Designing a minibinder against TsaE

How does a small protein grip a surface where an exposed strand and oily side chains lie among charges of both signs? Burying polar groups costs them their water, so they need new partners. Here the surface belongs to TsaE, a tRNA threonylcarbamoyladenosine biosynthesis protein from the Parcubacteria group. All structures and outcomes below are model predictions, untested by experiment.

Target sequence: MISKSVEETKKIARDFAKSVAPVAAPGASAGHATIIALRGDLGSGKTTFAKSFAEAIGLSPDDVTSPTFVIEKRFDIGDHAHFRRFIHIDAYRLEKPEEIERLGWRETSADPANLILVEWPENLGAALPEDAIRISFKFIDENTREIVFN

Starting binder, 73 residues: QPPFVSDVEGVSLAEVERAAREAIARLGDRTSAVEQIYRVPVEVRDSDGRLRPVEVLARVPGGDLEVLLVSAQ

The predicted pose of the binder on its target:
Amino acid sequence: MISKSVEETKKIARDFAKSVAPVAAPGASAGHATIIALRGDLGSGKTTFAKSFAEAIGLSPDDVTSPTFVIEKRFDIGDHAHFRRFIHIDAYRLEKPEEIERLGWRETSADPANLILVEWPENLGAALPEDAIRISFKFIDENTREIVFN
Amino acid sequence: QPPFVSDVEGVSLAEVERAAREAIARLGDRTSAVEQIYRVPVEVRDSDGRLRPVEVLARVPGGDLEVLLVSAQ
Repeated sequence: MISKSVEETKKIARDFAKSVAPVAAPGASAGHATIIALRGDLGSGKTTFAKSFAEAIGLSPDDVTSPTFVIEKRFDIGDHAHFRRFIHIDAYRLEKPEEIERLGWRETSADPANLILVEWPENLGAALPEDAIRISFKFIDENTREIVFN
Repeated sequence: QPPFVSDVEGVSLAEVERAAREAIARLGDRTSAVEQIYRVPVEVRDSDGRLRPVEVLARVPGGDLEVLLVSAQ
């Protein structure tokens, strides 16, 4: 889809946030975390999207910042209709599979109460589940961004 | 279950914890997060007295620090 302004990008993020819910299996509890994987360079609209998404789930837009050296932040969102925790992961600095294991990624990605936002999902490699919601952001021109949900 | 501490020989967990705690404190981060994980570069003196540049993966829940991994830079 094409966004022609910051305001359109924010609206796309808010509408997406309203639609996000755990995958439920018939006769069983939901099986794993809901994972949103964001790909895009600086200026691609990714940061605008992420901040509006955080606001729509009841957090501050400042909660999705990636301070130098911070890999992961965890937030309680117990007021949310579906999830209990929001987890922001910026994988930019991750280099080794052992680091992914030491984050506790297997346990974190298996918990259906978790809503996880991952930046730089390329650095998780095969650890990123196939059913993660993948969103790609591309700069087109000064007012135009392309946002692709895969 | 125990943290995997280091692939760098001769560095003590206590020295890594001290160095990582000081480096994280100097960042001055303010957050509403209930837990954060850092990957922070520090220098740690090894058993031979040499300063070793290392990367420390550390979890910080509510003020306590847990070292998860130590890697050579």

A letter with a number, such as F69, always denotes a target residue, while a "position" always belongs to the binder. Each design is built on the best design so far and compared with it, and its edits carry forward only if it is predicted to bind better.

1. Problem: What follows from P to A at position 3, A to L at 33, E to A at 35 and R to K at 39? Solution: Binding is predicted to be worse. In the binder's first strand, alanine at position 35 gives up a salt bridge to R74, though lysine at 39 still pairs with E95 and E99. Loop position 33 loses K73 and F75, perhaps because leucine fits poorly there.

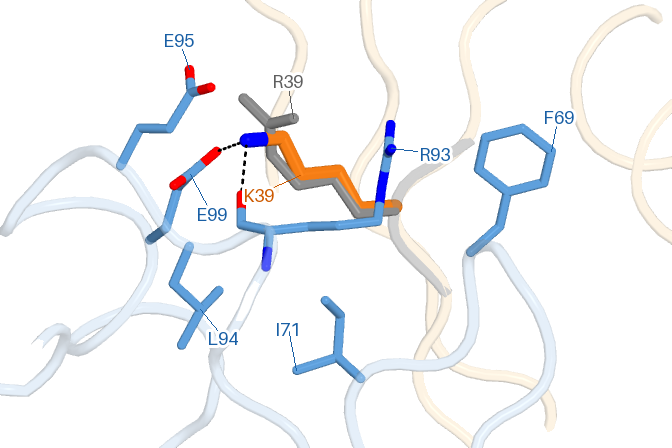
R to K at position 39 near E95 and E99, with the old side chain gray, the new one orange and target residues blue. Only one of the repeated predictions is pictured each time, with dashes for its possible hydrogen bonds; the discussion ignores those that don't recur across predictions.

2. Problem: How does the binder fare with P to S at position 3, F to W at 4 and E to Y at 35? Solution: These edits are predicted to impair binding. Loop position 3 gains a backbone hydrogen bond to R102, while tryptophan finds no lasting partner. Tyrosine hydrogen-bonds to R74 but, being neutral, may be a poor substitute for the salt bridge.

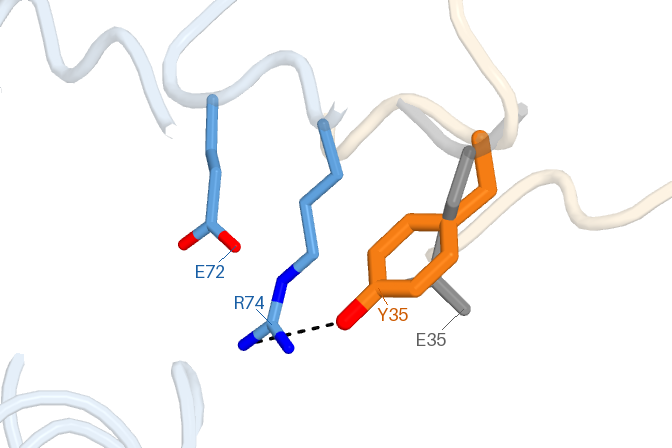
E to Y at position 35, beside E72 and R74.

3. Problem: What about F to Y at position 4, E to P at 35, Q to F at 36 and L to F at 69? Solution: The design is predicted to bind far worse. Position 35 loses both its salt bridge and its backbone hydrogen bond with R74. Proline has no amide hydrogen and probably disrupts strand pairing, outweighing the contact that position 69, in the third strand, adds with K96.

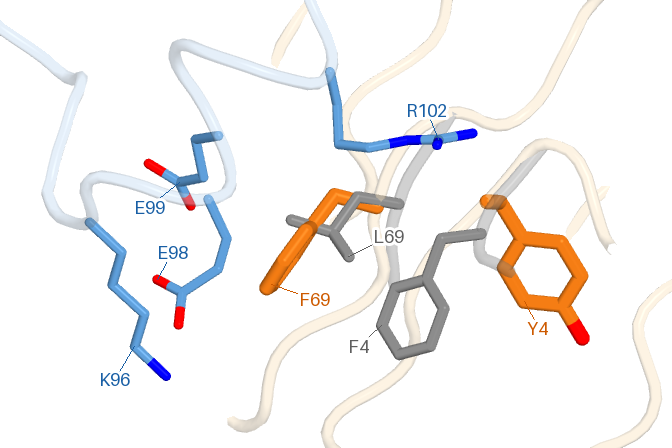
L to F at position 69 and F to Y at 4, with K96, E98, E99 and R102.

4. Problem: What comes of T to E at position 31, I to K at 37, R to N at 39 and R to V at 59? Solution: Predicted binding is much worse. Lysine in the first strand pairs with E72 but sits near the positive R74. Short, neutral asparagine at position 39 hydrogen-bonds to E99 yet forfeits both salt bridges and the contact with R93, a likely cost.

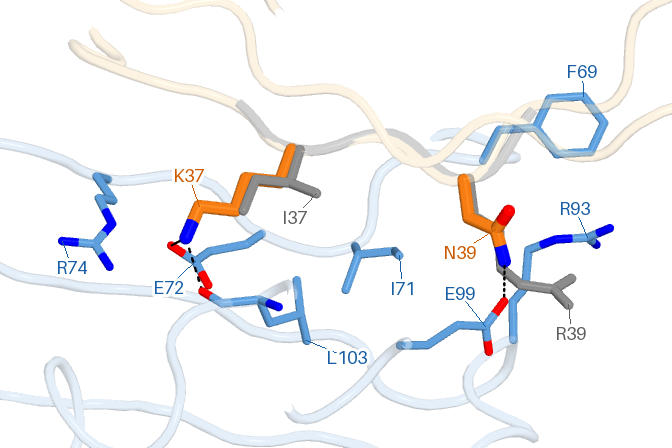
I to K at position 37 and R to N at 39, with E72, R74, R93 and E99.

5. Problem: What is the effect of D to A at position 7, S to N at 32, Q to L at 36 and Y to F at 38? Solution: Together they are predicted to impair binding. Strand positions 36 and 38 still rest against K73 and V70. Loop position 7 loses its salt bridge to K96, and packing around E98 and E99 thins, which may explain the decline.

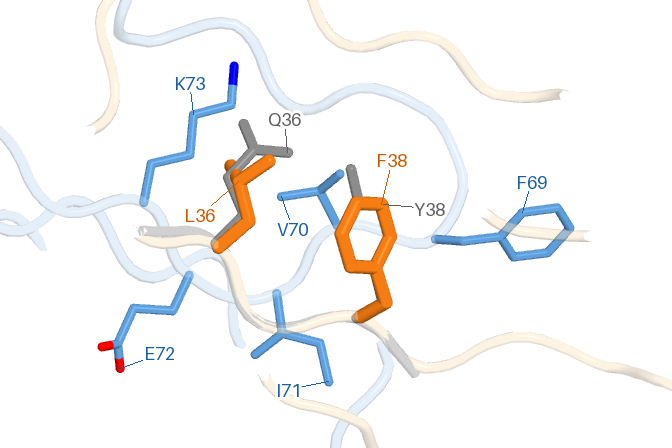
Q to L at position 36 and Y to F at 38, with V70 and K73.

6. Problem: Where do I to L at position 37, R to Q at 59 and L to E at 69 lead? Solution: They give a design predicted to bind worse. Leucine preserves the strand pairing, while position 59 loses its faint contacts. Glutamate at 69 bridges to R102 but no longer packs against E98 and E99, whose negative charges probably repel it.

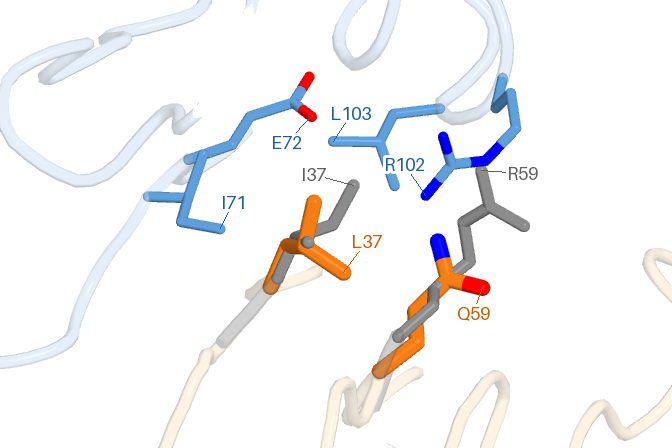
I to L at position 37 and R to Q at 59, with I71, E72, R102 and L103.

7. Problem: What follows from Q to L at position 36, I to T at 37, E to F at 55 and L to Y at 69? Solution: These edits are predicted to improve binding, and all four carry forward. Leucine stays against K73. Threonine, whose branched shape suits strands, keeps the backbone bonds and nestles against I71 and L103. Tyrosine spans E98, E99 and R102, plausibly adding cover without adding charge. Position 55 makes no lasting contact, and no single edit can take the credit.

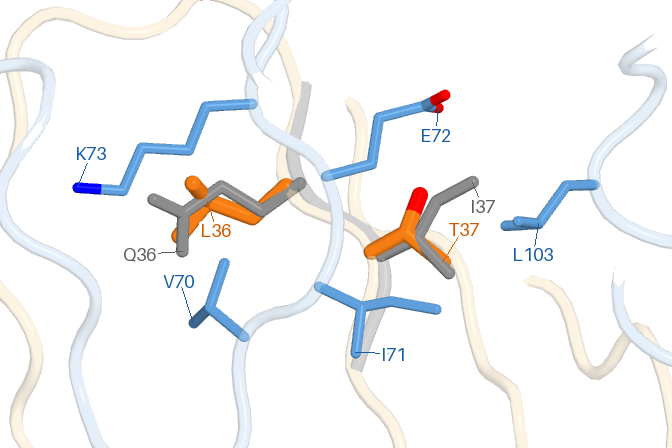
I to T at position 37 and Q to L at 36, with I71, K73 and L103.

8. Problem: How do E to D at position 9, Y to F at 38 and Y to E at 69 play out? Solution: Binding is predicted to suffer. Position 9 stays clear of the target, 38 loses F69, and the bridge from 7 to K96 disappears. Glutamate at 69 again trades broad packing for a bridge to R102, with likely repulsion from E99.

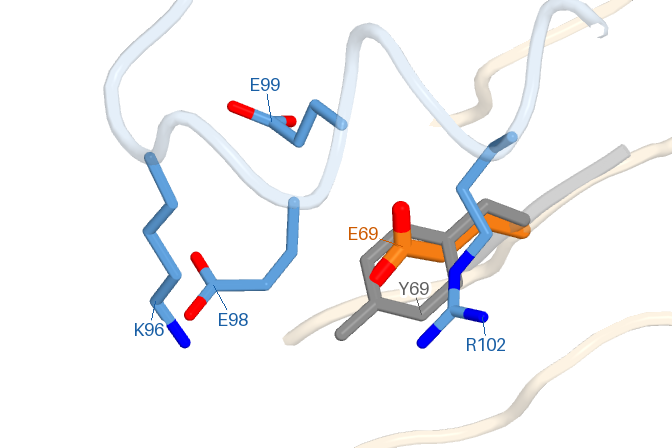
Y to E at position 69, among K96, E98, E99 and R102.

9. Problem: What about D to W at position 29, A to P at 33, T to D at 37 and Y to F at 69? Solution: The result is predicted to bind far worse. Tryptophan finds no partner, and phenylalanine loses E98. Aspartate at position 37 keeps the backbone bonds but puts negative charge beside E72 and the oily L103, probably an unfavorable setting.

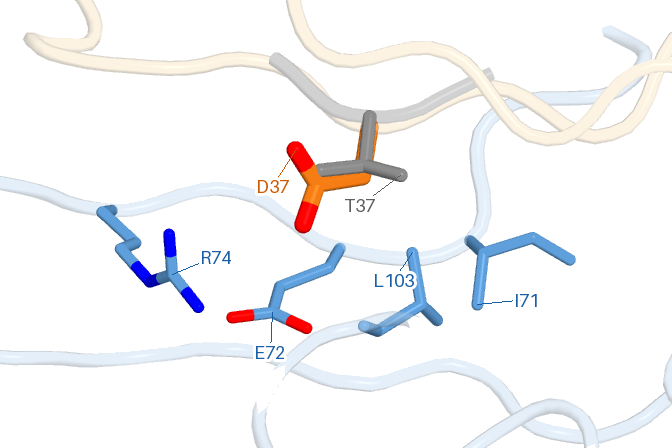
T to D at position 37, with I71, E72, R74 and L103.

10. Problem: What comes of F to K at position 4, D to E at 7, E to Q at 35 and R to L at 59? Solution: They are predicted to impair binding severely. No reliable bound arrangement emerges, so the new contacts are unknown. Neutralizing position 35, which paired with R74, may contribute, as may altering 59, which hydrogen-bonded to the L103 backbone.

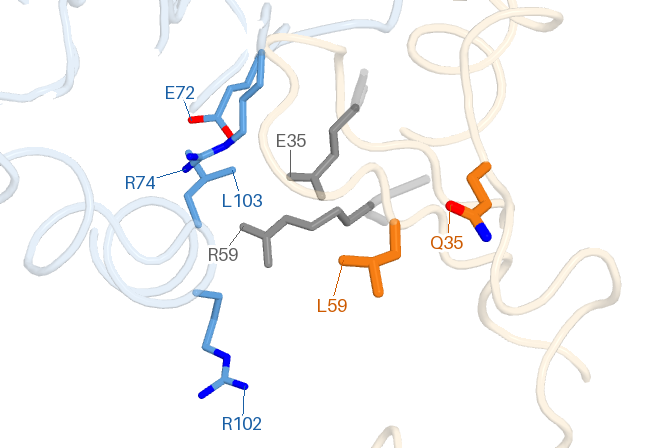
E to Q at position 35 and R to L at 59, overlaid on the earlier pose near R74 and L103.

11. Problem: What is the effect of P to I at position 3, S to L at 32 and R to P at 39? Solution: Predicted binding is far worse, and the binder's placement is uncertain. Proline can neither replace arginine's bridges to E95 and E99 nor donate a backbone hydrogen bond. Leucine also lacks a hydroxyl for D63, so the cause may be shared.

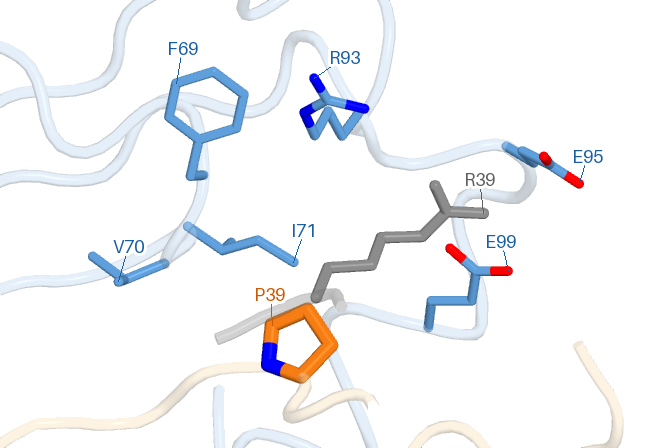
R to P at position 39, with F69, R93, E95 and E99.

12. Problem: Where do S to Y at position 32, V to A at 34, T to K at 37 and R to L at 59 lead? Solution: This design is predicted to bind much worse. Alanine stops packing against R74, and position 59 loses its bond to L103. Lysine at 37 once more pairs with E72 close to R74, suggesting that these opposite charges make an awkward neighborhood for it.

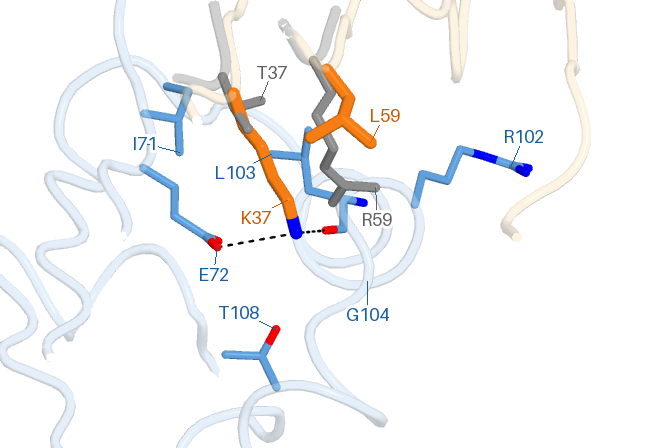
T to K at position 37 and R to L at 59, with I71, E72 and L103.

13. Problem: How does the binder fare with P to A at position 3, L to P at 27, D to S at 29 and S to T at 32? Solution: It is predicted to bind worse. Threonine preserves the hydrogen bond to D63. Proline at position 27, however, loses the hydrophobic contact with F69 and may also distort the binder's helix.

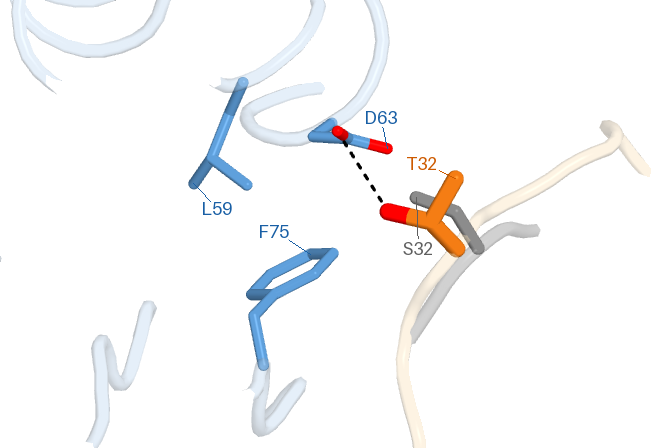
S to T at position 32, with L59, D63 and F75.

14. Problem: What follows from P to E at position 3, S to H at 32, A to Q at 33 and P to Y at 41? Solution: The edits are predicted to impair binding greatly. Positions 32, 33 and 41 lose D63, F75 and F69 respectively, and 34 loses its backbone bond with R74. The larger side chains may pry the paired strands apart at their ends.

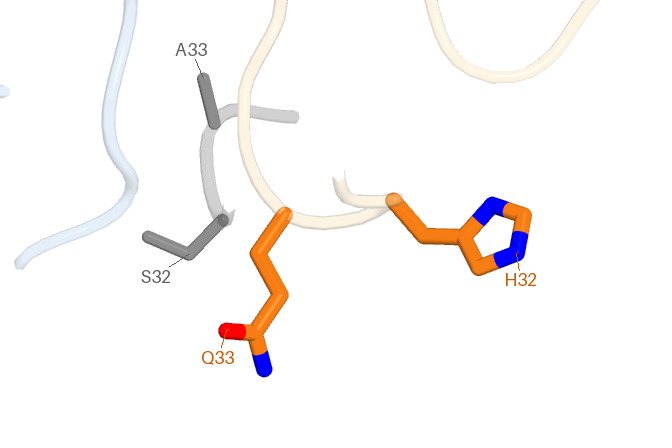
A to Q at position 33 and S to H at 32, with the old binder overlaid on the new pose and no target residue near enough to draw.

15. Problem: What about P to E at position 3, L to H at 36 and L to M at 68? Solution: Binding is predicted to weaken. Histidine still lies against K73, but methionine, in the third strand, only grazes R102 where leucine packed against it. Contacts elsewhere are both gained and lost, leaving the cause unclear.

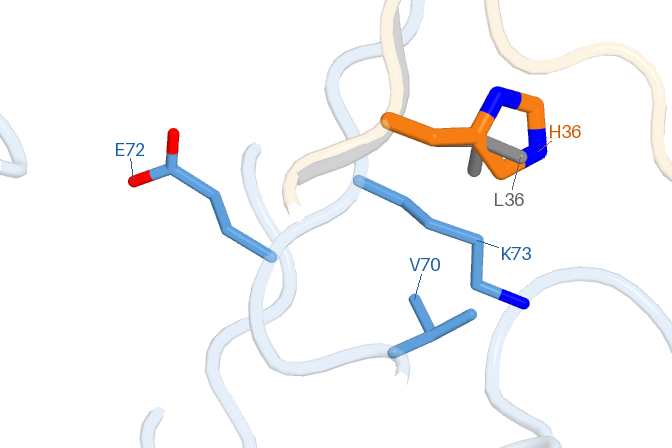
L to H at position 36, with V70, E72 and K73.

16. Problem: What comes of V to A at position 5, D to V at 29 and V to L at 40? Solution: The design is predicted to bind better, and all three edits carry forward. Valine at loop position 29 packs against P67, plausibly a better match for that nonpolar ring than aspartate. Alanine retains R102, while leucine only brushes F69. Positions 37 and 59 gain a hydrogen bond and a salt bridge with E72, so the benefit may be partly indirect.

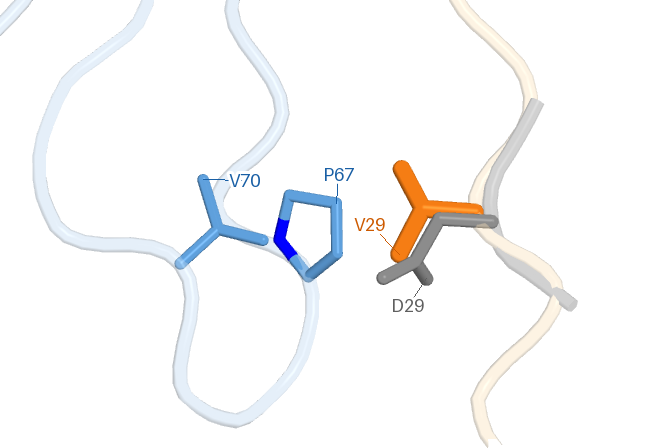
D to V at position 29, beside P67 and V70.

17. Problem: How do S to V at position 32, R to V at 39, L to N at 57 and Y to D at 69 play out? Solution: Predicted binding falls sharply. Position 32 swaps D63 for F75, and 39 loses both salt bridges. Asparagine in the second strand abandons I71, E99 and L103. A new bridge from position 69 to R102 apparently cannot repay these losses.

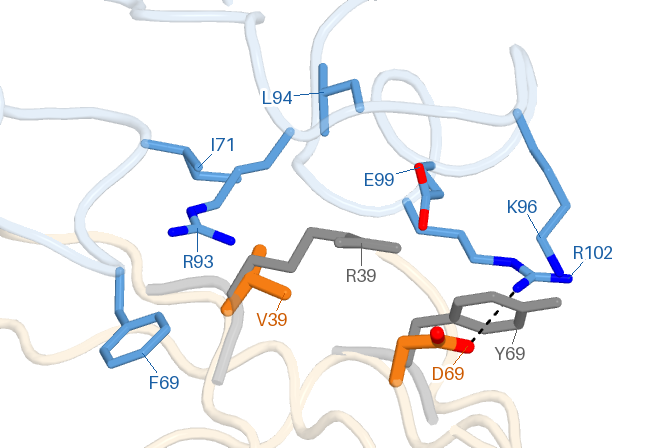
R to V at position 39 and Y to D at 69, with I71, R93, E99 and R102.

18. Problem: What is the effect of D to S at position 7, L to F at 27 and L to F at 68? Solution: The binder is predicted to bind far worse, with no trustworthy placement. Serine cannot form a salt bridge to K96, and the rings may crowd the places where leucines met F69 and R102, though no contacts are available to confirm this.

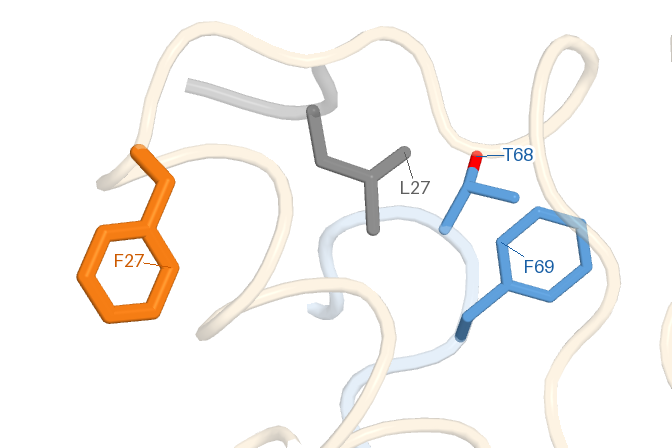
L to F at position 27, overlaid on the earlier pose near T68 and F69.

19. Problem: Where do R to K at position 39, L to E at 57 and L to R at 68 lead? Solution: They are predicted to impair binding heavily. The binder shifts, with position 39 taking the backbone partners that 37 had, I71 and E72. Positions 57 and 68 lose contact, suggesting that their leucines helped hold the strands in register.

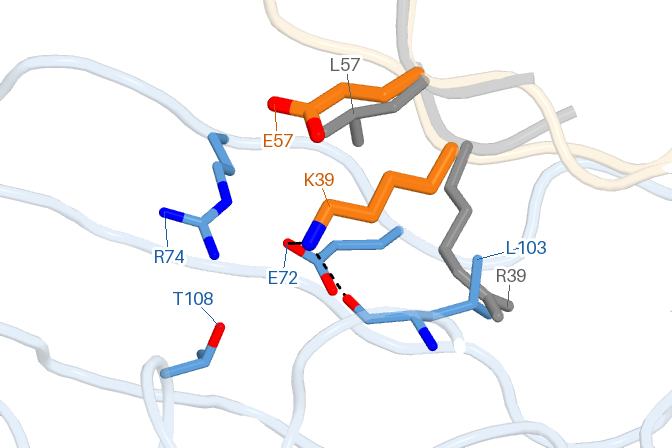
R to K at position 39 and L to E at 57, with the old binder overlaid on the new pose near E72, R74 and L103.

The best overall is design 16, which includes the edits of design 7. It is predicted to bind far better than the start, with a confidently modelled interface.

Final binder: QPPFASDVEGVSLAEVERAAREAIARLGVRTSAVELTYRLPVEVRDSDGRLRPVFVLARVPGGDLEVLYVSAQ

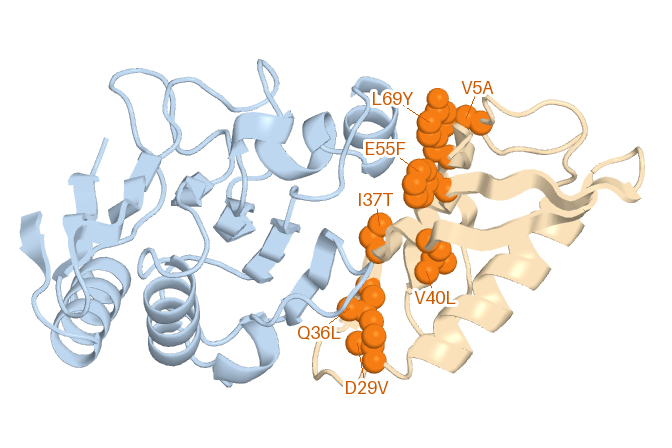
The final complex, with the target pale blue, the binder pale orange and side chains that differ from the start as orange spheres.

What does this target want? The predictions favor a strand that pairs with the target backbone from F69 to R74 through positions 34, 35, 37 and 39. They favor arginine at 39 for E95 and E99, glutamate at 35 for R74, aspartate at 7 for K96, arginine at 59 for E72 and the L103 backbone, and serine at 32 for D63. For packing, they favor small, neutral threonine at 37, leucines at 27, 36, 57 and 68, valine at 29 and tyrosine at 69.

Because edits came in groups, each preference is an inference. The predictions argue against proline at 27, 35 or 39, charge at 37, 57 or 68, acids at 69, and bulky side chains at 32 and 33. They also caution against giving up existing packing to gain a salt bridge beside a like charge.